Side-chain swaps in a minibinder against ATPase subunit F

The target is subunit F of the V/A-type H+-transporting ATPase from Tissierella.

Target sequence: MKSFLISDNKDTIIGLRLAGIEGALAETKEDVEFYFSKAVHDPNVGIIIITEKIFEEMKEKVLDLKRTGNSQIIATIPDRTGLRDKNFIMRHIKESIGIKI

Starting binder sequence: MEERIRELVKRAEDLMKNNPDDEVVQYVVLTVLSIIKEMKKRKNEEFKKETLDILASVLNSAVEYLKKNS

Co-folded model of the target and the binder:
């Protein structure tokens, strides 16, 4: 099982590749559709990582996949480099992870 | 499982705390936490174990990146 990043931003591609996450740069809606469909149908991909911008473009498809029982994780990361307020973002995500039963 | 999740969250927090302005660290930490959030919604324990293994590897790679830049 592996992860795959789809991003509209070169900085996320470069940054996450340094941490061992492979991805594709999707510059157009057609790129997004192509790479998303490819990742969804790849049996080796268990985790799909997309930017917030791409999530908004693909929102209905992502929600439909989750509703129909797609086994892959689809995780969304912020588009913003140079984190706005890292403490607020970290706290919000931690509360989502640590508070749920 | 929950112990391992706590450990990975702690590792991600420590990376961000110690490197708050590093963009690679920012992306890694947010990615790891976002994946954990989605993974916890799943019931398949083998899939969750494989996911945690990937996240541990990603965090290890971020540590190696930091060693090269110090």

Every structure and binding outcome here comes from computation, and nothing has been measured.

The first variant makes three swaps in the binder: I5L, M16I and F47S. In helix 1, I5 has no steady partner and M16 rests on the target's M90, while F47 in helix 3 lies against the target's M1, G46 and I73. Introduce these swaps and what you get is a decline in predicted binding. L5 reaches the target's I101 and I16 its I93, but S47 only grazes its M1. Losing the aromatic ring from a hydrophobic patch is a plausible cause, though the swaps are not tested separately. The starting design is kept.

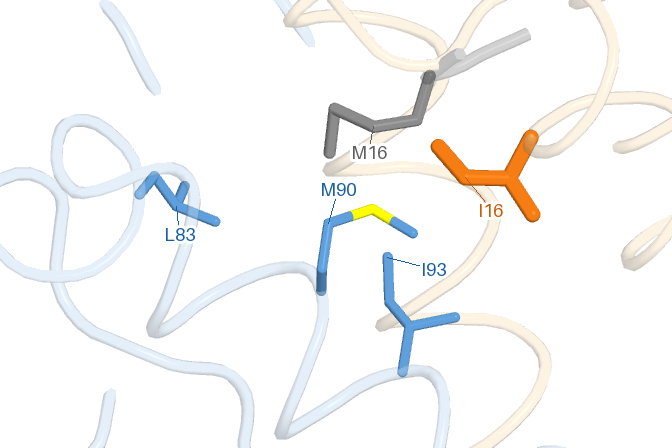
M16I is shown near the target's L83, M90 and I93, with the old side chain gray, the new one orange and target residues blue. Here and below, any dashes link polar atoms that lie close in one sampled model; the text follows the consensus of the predictions, so the two can differ.

Next come P20Q, K37V and E38V. The binder's loop residue P20 touches the target's K86. In helix 2, K37 has no steady partner, while E38 forms a salt bridge with the target's K66 and leans on its I73 and A75. Together the mutations severely compromise predicted affinity. V37 finds the target's S96 and I97, but Q20 only brushes K86, and V38 keeps just I73. Valine cannot pair with a lysine's charge, so the missing salt bridge is a likely contributor.

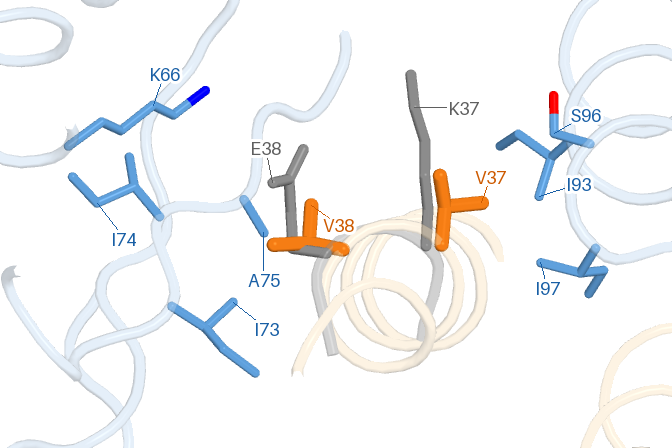
E38V and K37V are shown with the target's K66, I73, A75, S96 and I97.

R42Y changes the loop after the binder's helix 2, where arginine hydrogen-bonds to the backbone of the target's N70, S71 and Q72 and touches its I73. With this swap, the modelled complex holds about as well as before. Tyrosine keeps the bond to Q72 and lies against S71 and I73, so ring packing may roughly repay the lost hydrogen bonds. The swap is not carried forward.

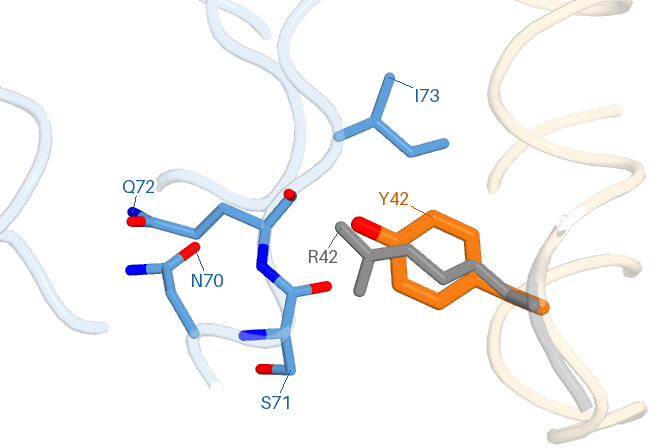
R42Y is shown beside the target's N70, S71, Q72 and I73.

V24F, L30Y and K40L all fall in the binder's helix 2. V24 touches the target's G15 and L18, L30 sits among its P78, L83 and I89, and K40 has no lasting contact. Introduce this set and what you get is no real shift in predicted binding. F24 adds the target's A19, Y30 trades L83 for I93, and L40 remains unengaged. There seems to be room for larger rings but little reward, and the starting design stays.

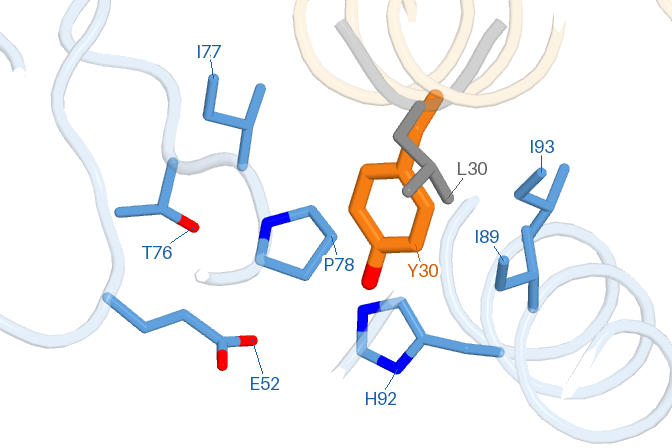
L30Y is shown among target residues including P78, I89, H92 and I93.

R42F returns to the binder's loop arginine, with its hydrogen bonds to the target's backbone from N70 to Q72. The R42F mutation boosts predicted affinity for the target. Phenylalanine lies across the target's S71, Q72 and I73, and the binder's I35 and T51 now touch I73 too. A more complete hydrophobic cluster around I73 probably outweighs the lost bonds. Tyrosine does not draw in those neighbors, perhaps because its hydroxyl holds the ring differently. This becomes the best design so far, and F42 is carried forward.

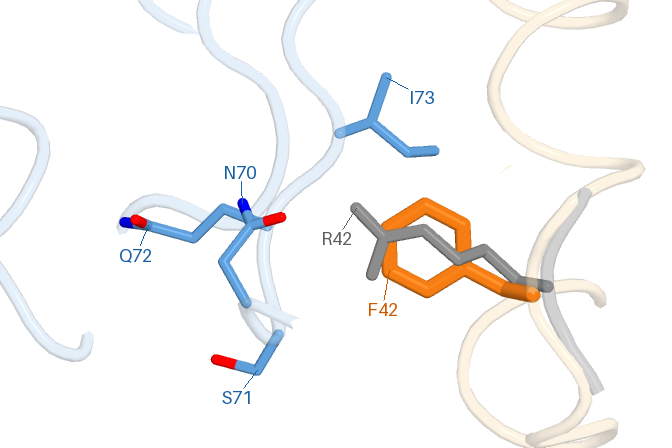
R42F is shown with the target's N70, S71, Q72 and I73.

V29T puts a hydroxyl on a helix 2 side chain that touches the target's M90. After the swap, the complex is expected to be about as stable as before. T29 meets the target's I93 instead, and the binder's D21 gains a salt bridge with the target's K86. Threonine's resemblance to valine in shape may explain the tolerance. V29 is kept.

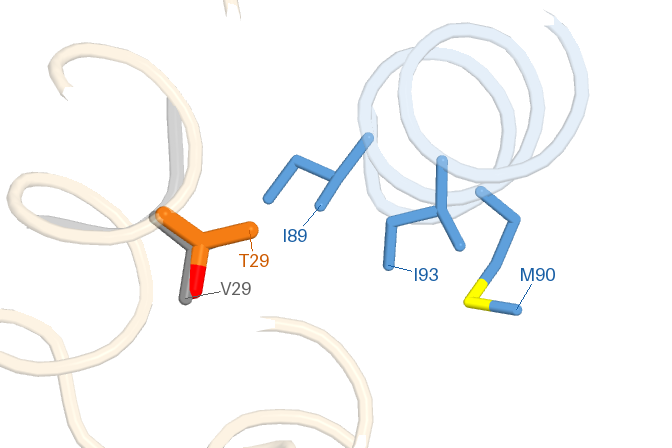
V29T is shown near the target's I89, M90 and I93.

Another variant combines I5V, F42W and I54V. The binder's I5 grazes the target's I99, F42 covers its S71, Q72 and I73, and I54 in helix 3 meets its M1, K2 and I47. Introduce these and predicted binding declines, so none is kept. V5 brushes the target's I97, W42 has the same partners as F42, and V54 loses K2. The bulkier tryptophan may fit less well, but the contacts do not settle the cause.

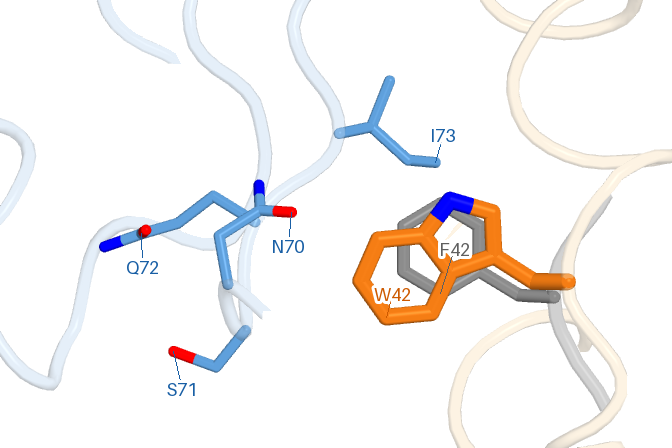
F42W is shown against the target's N70, S71, Q72 and I73.

E38H alone replaces the binder glutamate that pairs with the target's K66 and rests on its I73 and A75. The mutation sharply compromises predicted affinity. The binder can no longer be placed with confidence, so there are no new contacts to interpret. This swap isolates position 38, and the likely lesson is that histidine, bulkier and without the negative charge, cannot replace a carboxylate beside K66.

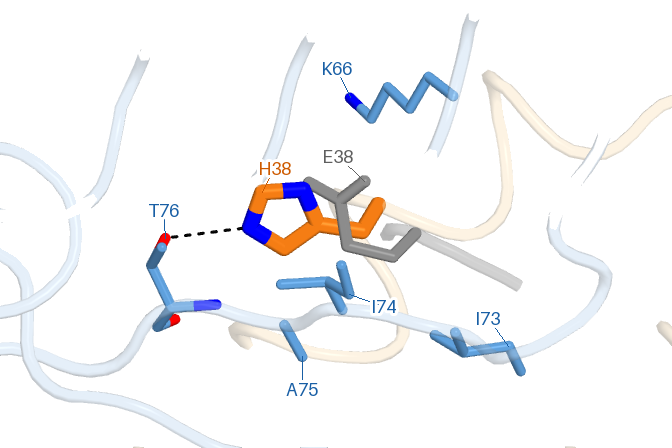
E38H is shown with the target's K66, I73, I74, A75 and T76.

Q26K, V28K and E38L come together in helix 2. In the best design so far, Q26 touches the target's K86, V28 skims its L16 and A19, and E38 pairs with its K66. Owing to these swaps, the predicted complex weakens greatly, and no reliable binding arrangement emerges. Removing the glutamate may be enough, although lysines near a positive residue and a hydrophobic surface could add to the cost.

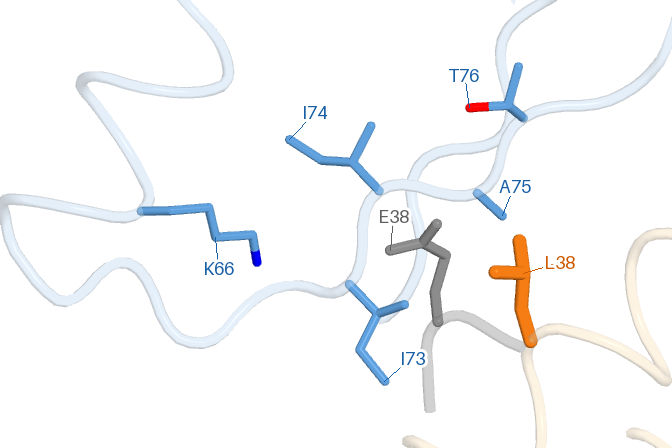
E38L is shown beside the target's K66, I73, I74, A75 and T76.

L30I moves the branch point of a binder side chain that rests on the target's P78 and I89. Introduce L30I and what you get is essentially unchanged predicted binding. Isoleucine keeps P78 and meets the target's L83 and H92 in place of I89, apparently an even trade. The design with R42F alone remains the best so far.

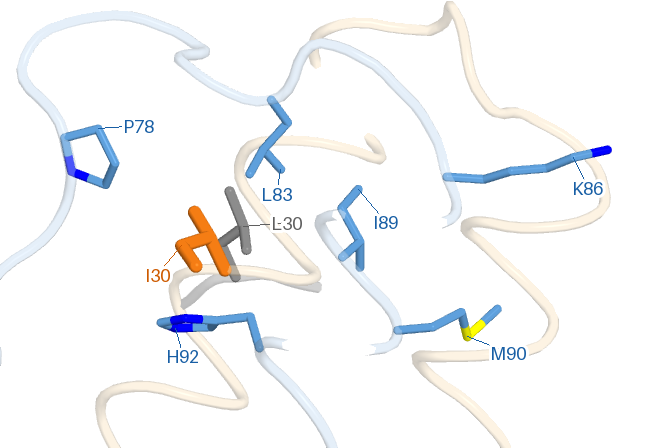
L30I is shown among target residues including P78, L83, I89 and H92.

The next variant joins L30I with Y27L and K37I, all in helix 2. The binder's Y27 hydrogen-bonds to the target's T12 and also touches its L16 and L83. L30 rests on the target's P78 and I89, and K37 on its I93 and S96. The mutations boost predicted affinity. L27 settles against the target's T12, G15, L16 and T81, I30 against its I77, P78, F88 and I89, and I37 against its H92 and E95. Better nonpolar fit may outweigh the loss of the tyrosine's hydrogen bond and of another from the binder's S34 to the target's T76 backbone. Since L30I alone changes little, the gain seems to need at least one of its companions. All three join F42 in the best design so far.

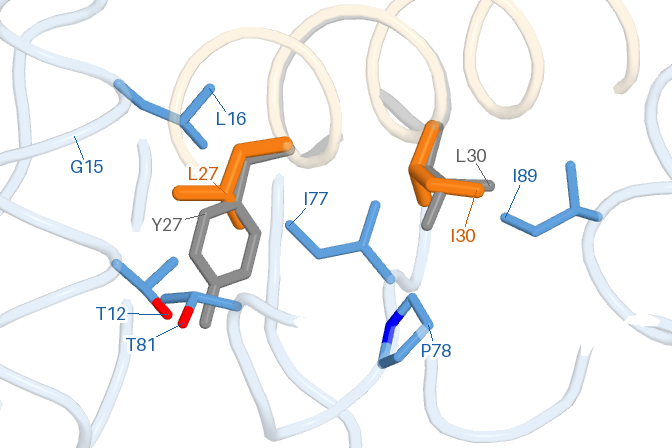
Y27L and L30I are shown with the target's T12, G15, L16, I77, P78, T81 and I89.

I54V, now alone, shortens the helix 3 residue that touches the target's M1, K2 and I47. With this swap, the complex keeps about the same predicted strength. Valine loses K2 but holds M1 and I47, suggesting that the K2 contact matters little. It also points toward F42W or I5V as the cause of the earlier decline, though the surrounding design has since changed. I54 stays.

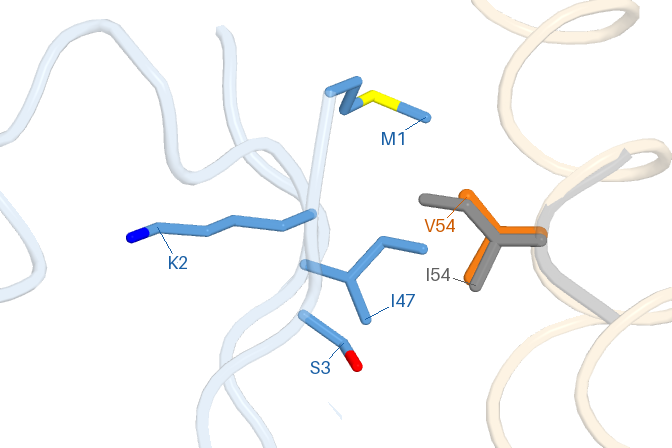
I54V is shown near the target's M1, K2, S3 and I47.

K17E reverses the charge of a helix 1 residue with no steady partner on the target. Introduce K17E and predicted binding hardly moves. Glutamate finds no partner either, presumably because the position lies away from the interface, and the swap is set aside.

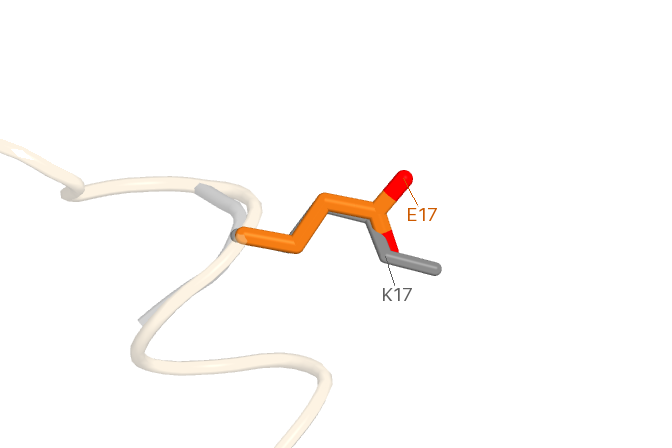
K17E is shown with no target residue close enough to draw.

E23R, L33A and T51V span the binder's helices 2 and 3. E23 has no lasting contact, L33 lies on the target's H92 and I93, and T51 on its I47 and I73. The mutations leave predicted affinity about where it was, and are not kept. R23 forms a salt bridge with the target's D11, A33 retains the leucine's partners, and V51 adds the target's M1. The new bridge may be worth little in competition with water, or the smaller alanine may offset a gain.

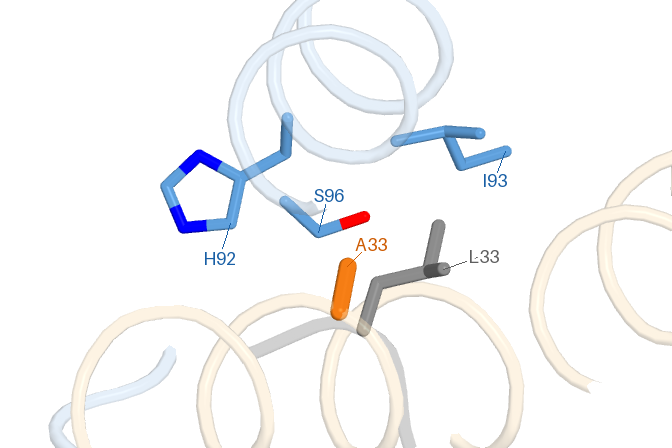
L33A is shown beside the target's H92, I93 and S96.

E13K, E38L and I54V change one residue in each binder helix. E13 touches the target's I93, E38 its K66 and A75, and I54 its M1, K2 and I47. Owing to this combination, the modelled complex becomes far weaker. The binder sits differently, with K13 at the target's A19, L38 at its D79 and L83, and V54 at its K86 and M90. I54V alone is tolerated, so the likeliest reading is that E38 helps fix the binder's orientation, though E13K may contribute.

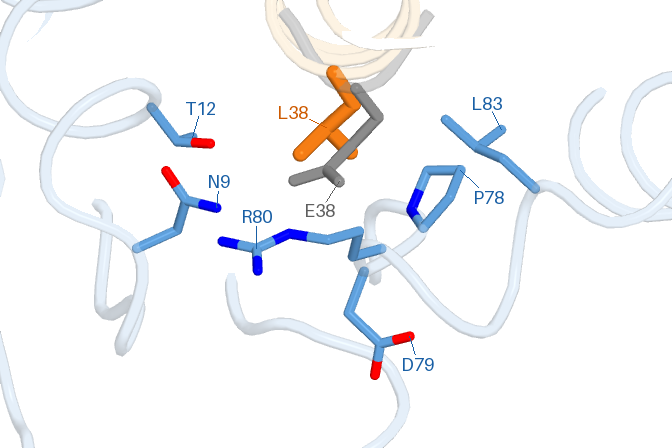
E38L is shown with the old binder laid onto the new pose, near target residues including P78, D79, R80 and L83.

V9S, E23N and F42S bring in small polar side chains. The binder's V9 in helix 1 touches the target's I97, E23 is unengaged, and F42 covers the target's S71, Q72 and I73. Introduce these swaps and what you get is weaker predicted binding. S9 hydrogen-bonds to the target's S96, but N23 and S42 have no steady partners, and the binder's I35 loses I73. Breaking up the cluster around I73 is a likely cause, and losing the valine's contact may add to it.

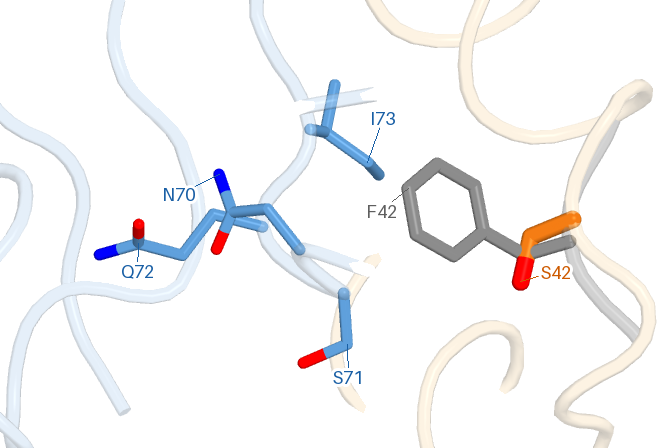
F42S is shown with the target's N70, S71, Q72 and I73.

T51V alone replaces a hydroxyl with a methyl group where the binder's helix 3 meets the target's I47 and I73. The mutation spares predicted affinity without clearly improving it. Valine keeps the same partners, and the binder's E38 regains contact with I73. Shape seems to matter more here than the hydroxyl, and T51 stays.

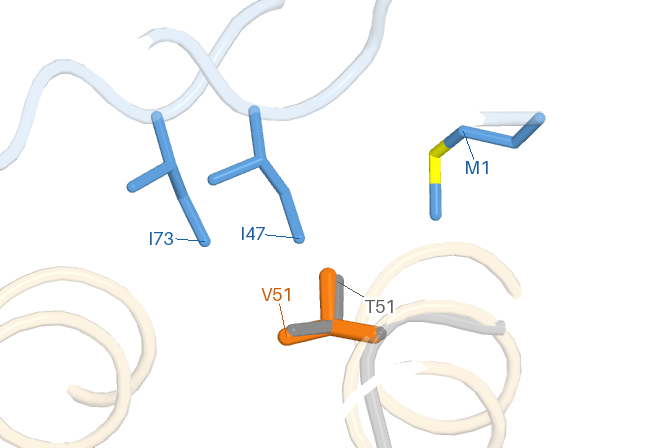
T51V is shown near the target's M1, I47 and I73.

The best design overall carries Y27L, L30I, K37I and R42F. It is predicted to bind far better than the starting design, and its interface is modelled with confidence.

Final binder sequence: MEERIRELVKRAEDLMKNNPDDEVVQLVVITVLSIIIEMKKFKNEEFKKETLDILASVLNSAVEYLKKNS

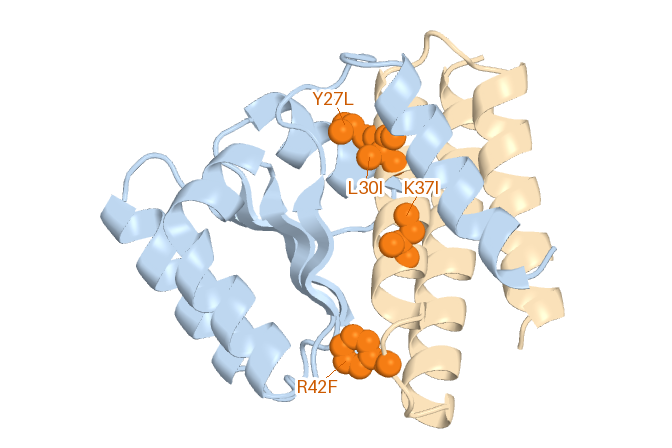
The whole final complex is shown with the target pale blue, the binder pale orange and the side chains that differ from the start as orange spheres.

Against this target, the predictions favor a broad hydrophobic interface with a well-placed negative charge. That charge is the binder's E38, facing the target's K66, and every variant that replaces it is predicted to bind far worse. At binder position 42 they favor phenylalanine, which joins I35, M39, F47 and T51 around the target's I73. Tyrosine there brings no gain, and the variants containing tryptophan or serine fare worse. Along helix 2 they favor the branched nonpolar L27, I30 and I37 as a set, meeting the target near L16, I89 and H92 respectively.

Conservative swaps at binder positions 29, 51 and 54 make little predicted difference, as does charge reversal at position 17, and an added salt bridge is no guarantee of improvement. The predictions argue most firmly against giving up E38 and, more tentatively because those swaps come in groups, against replacing F42 or F47 with a small polar residue.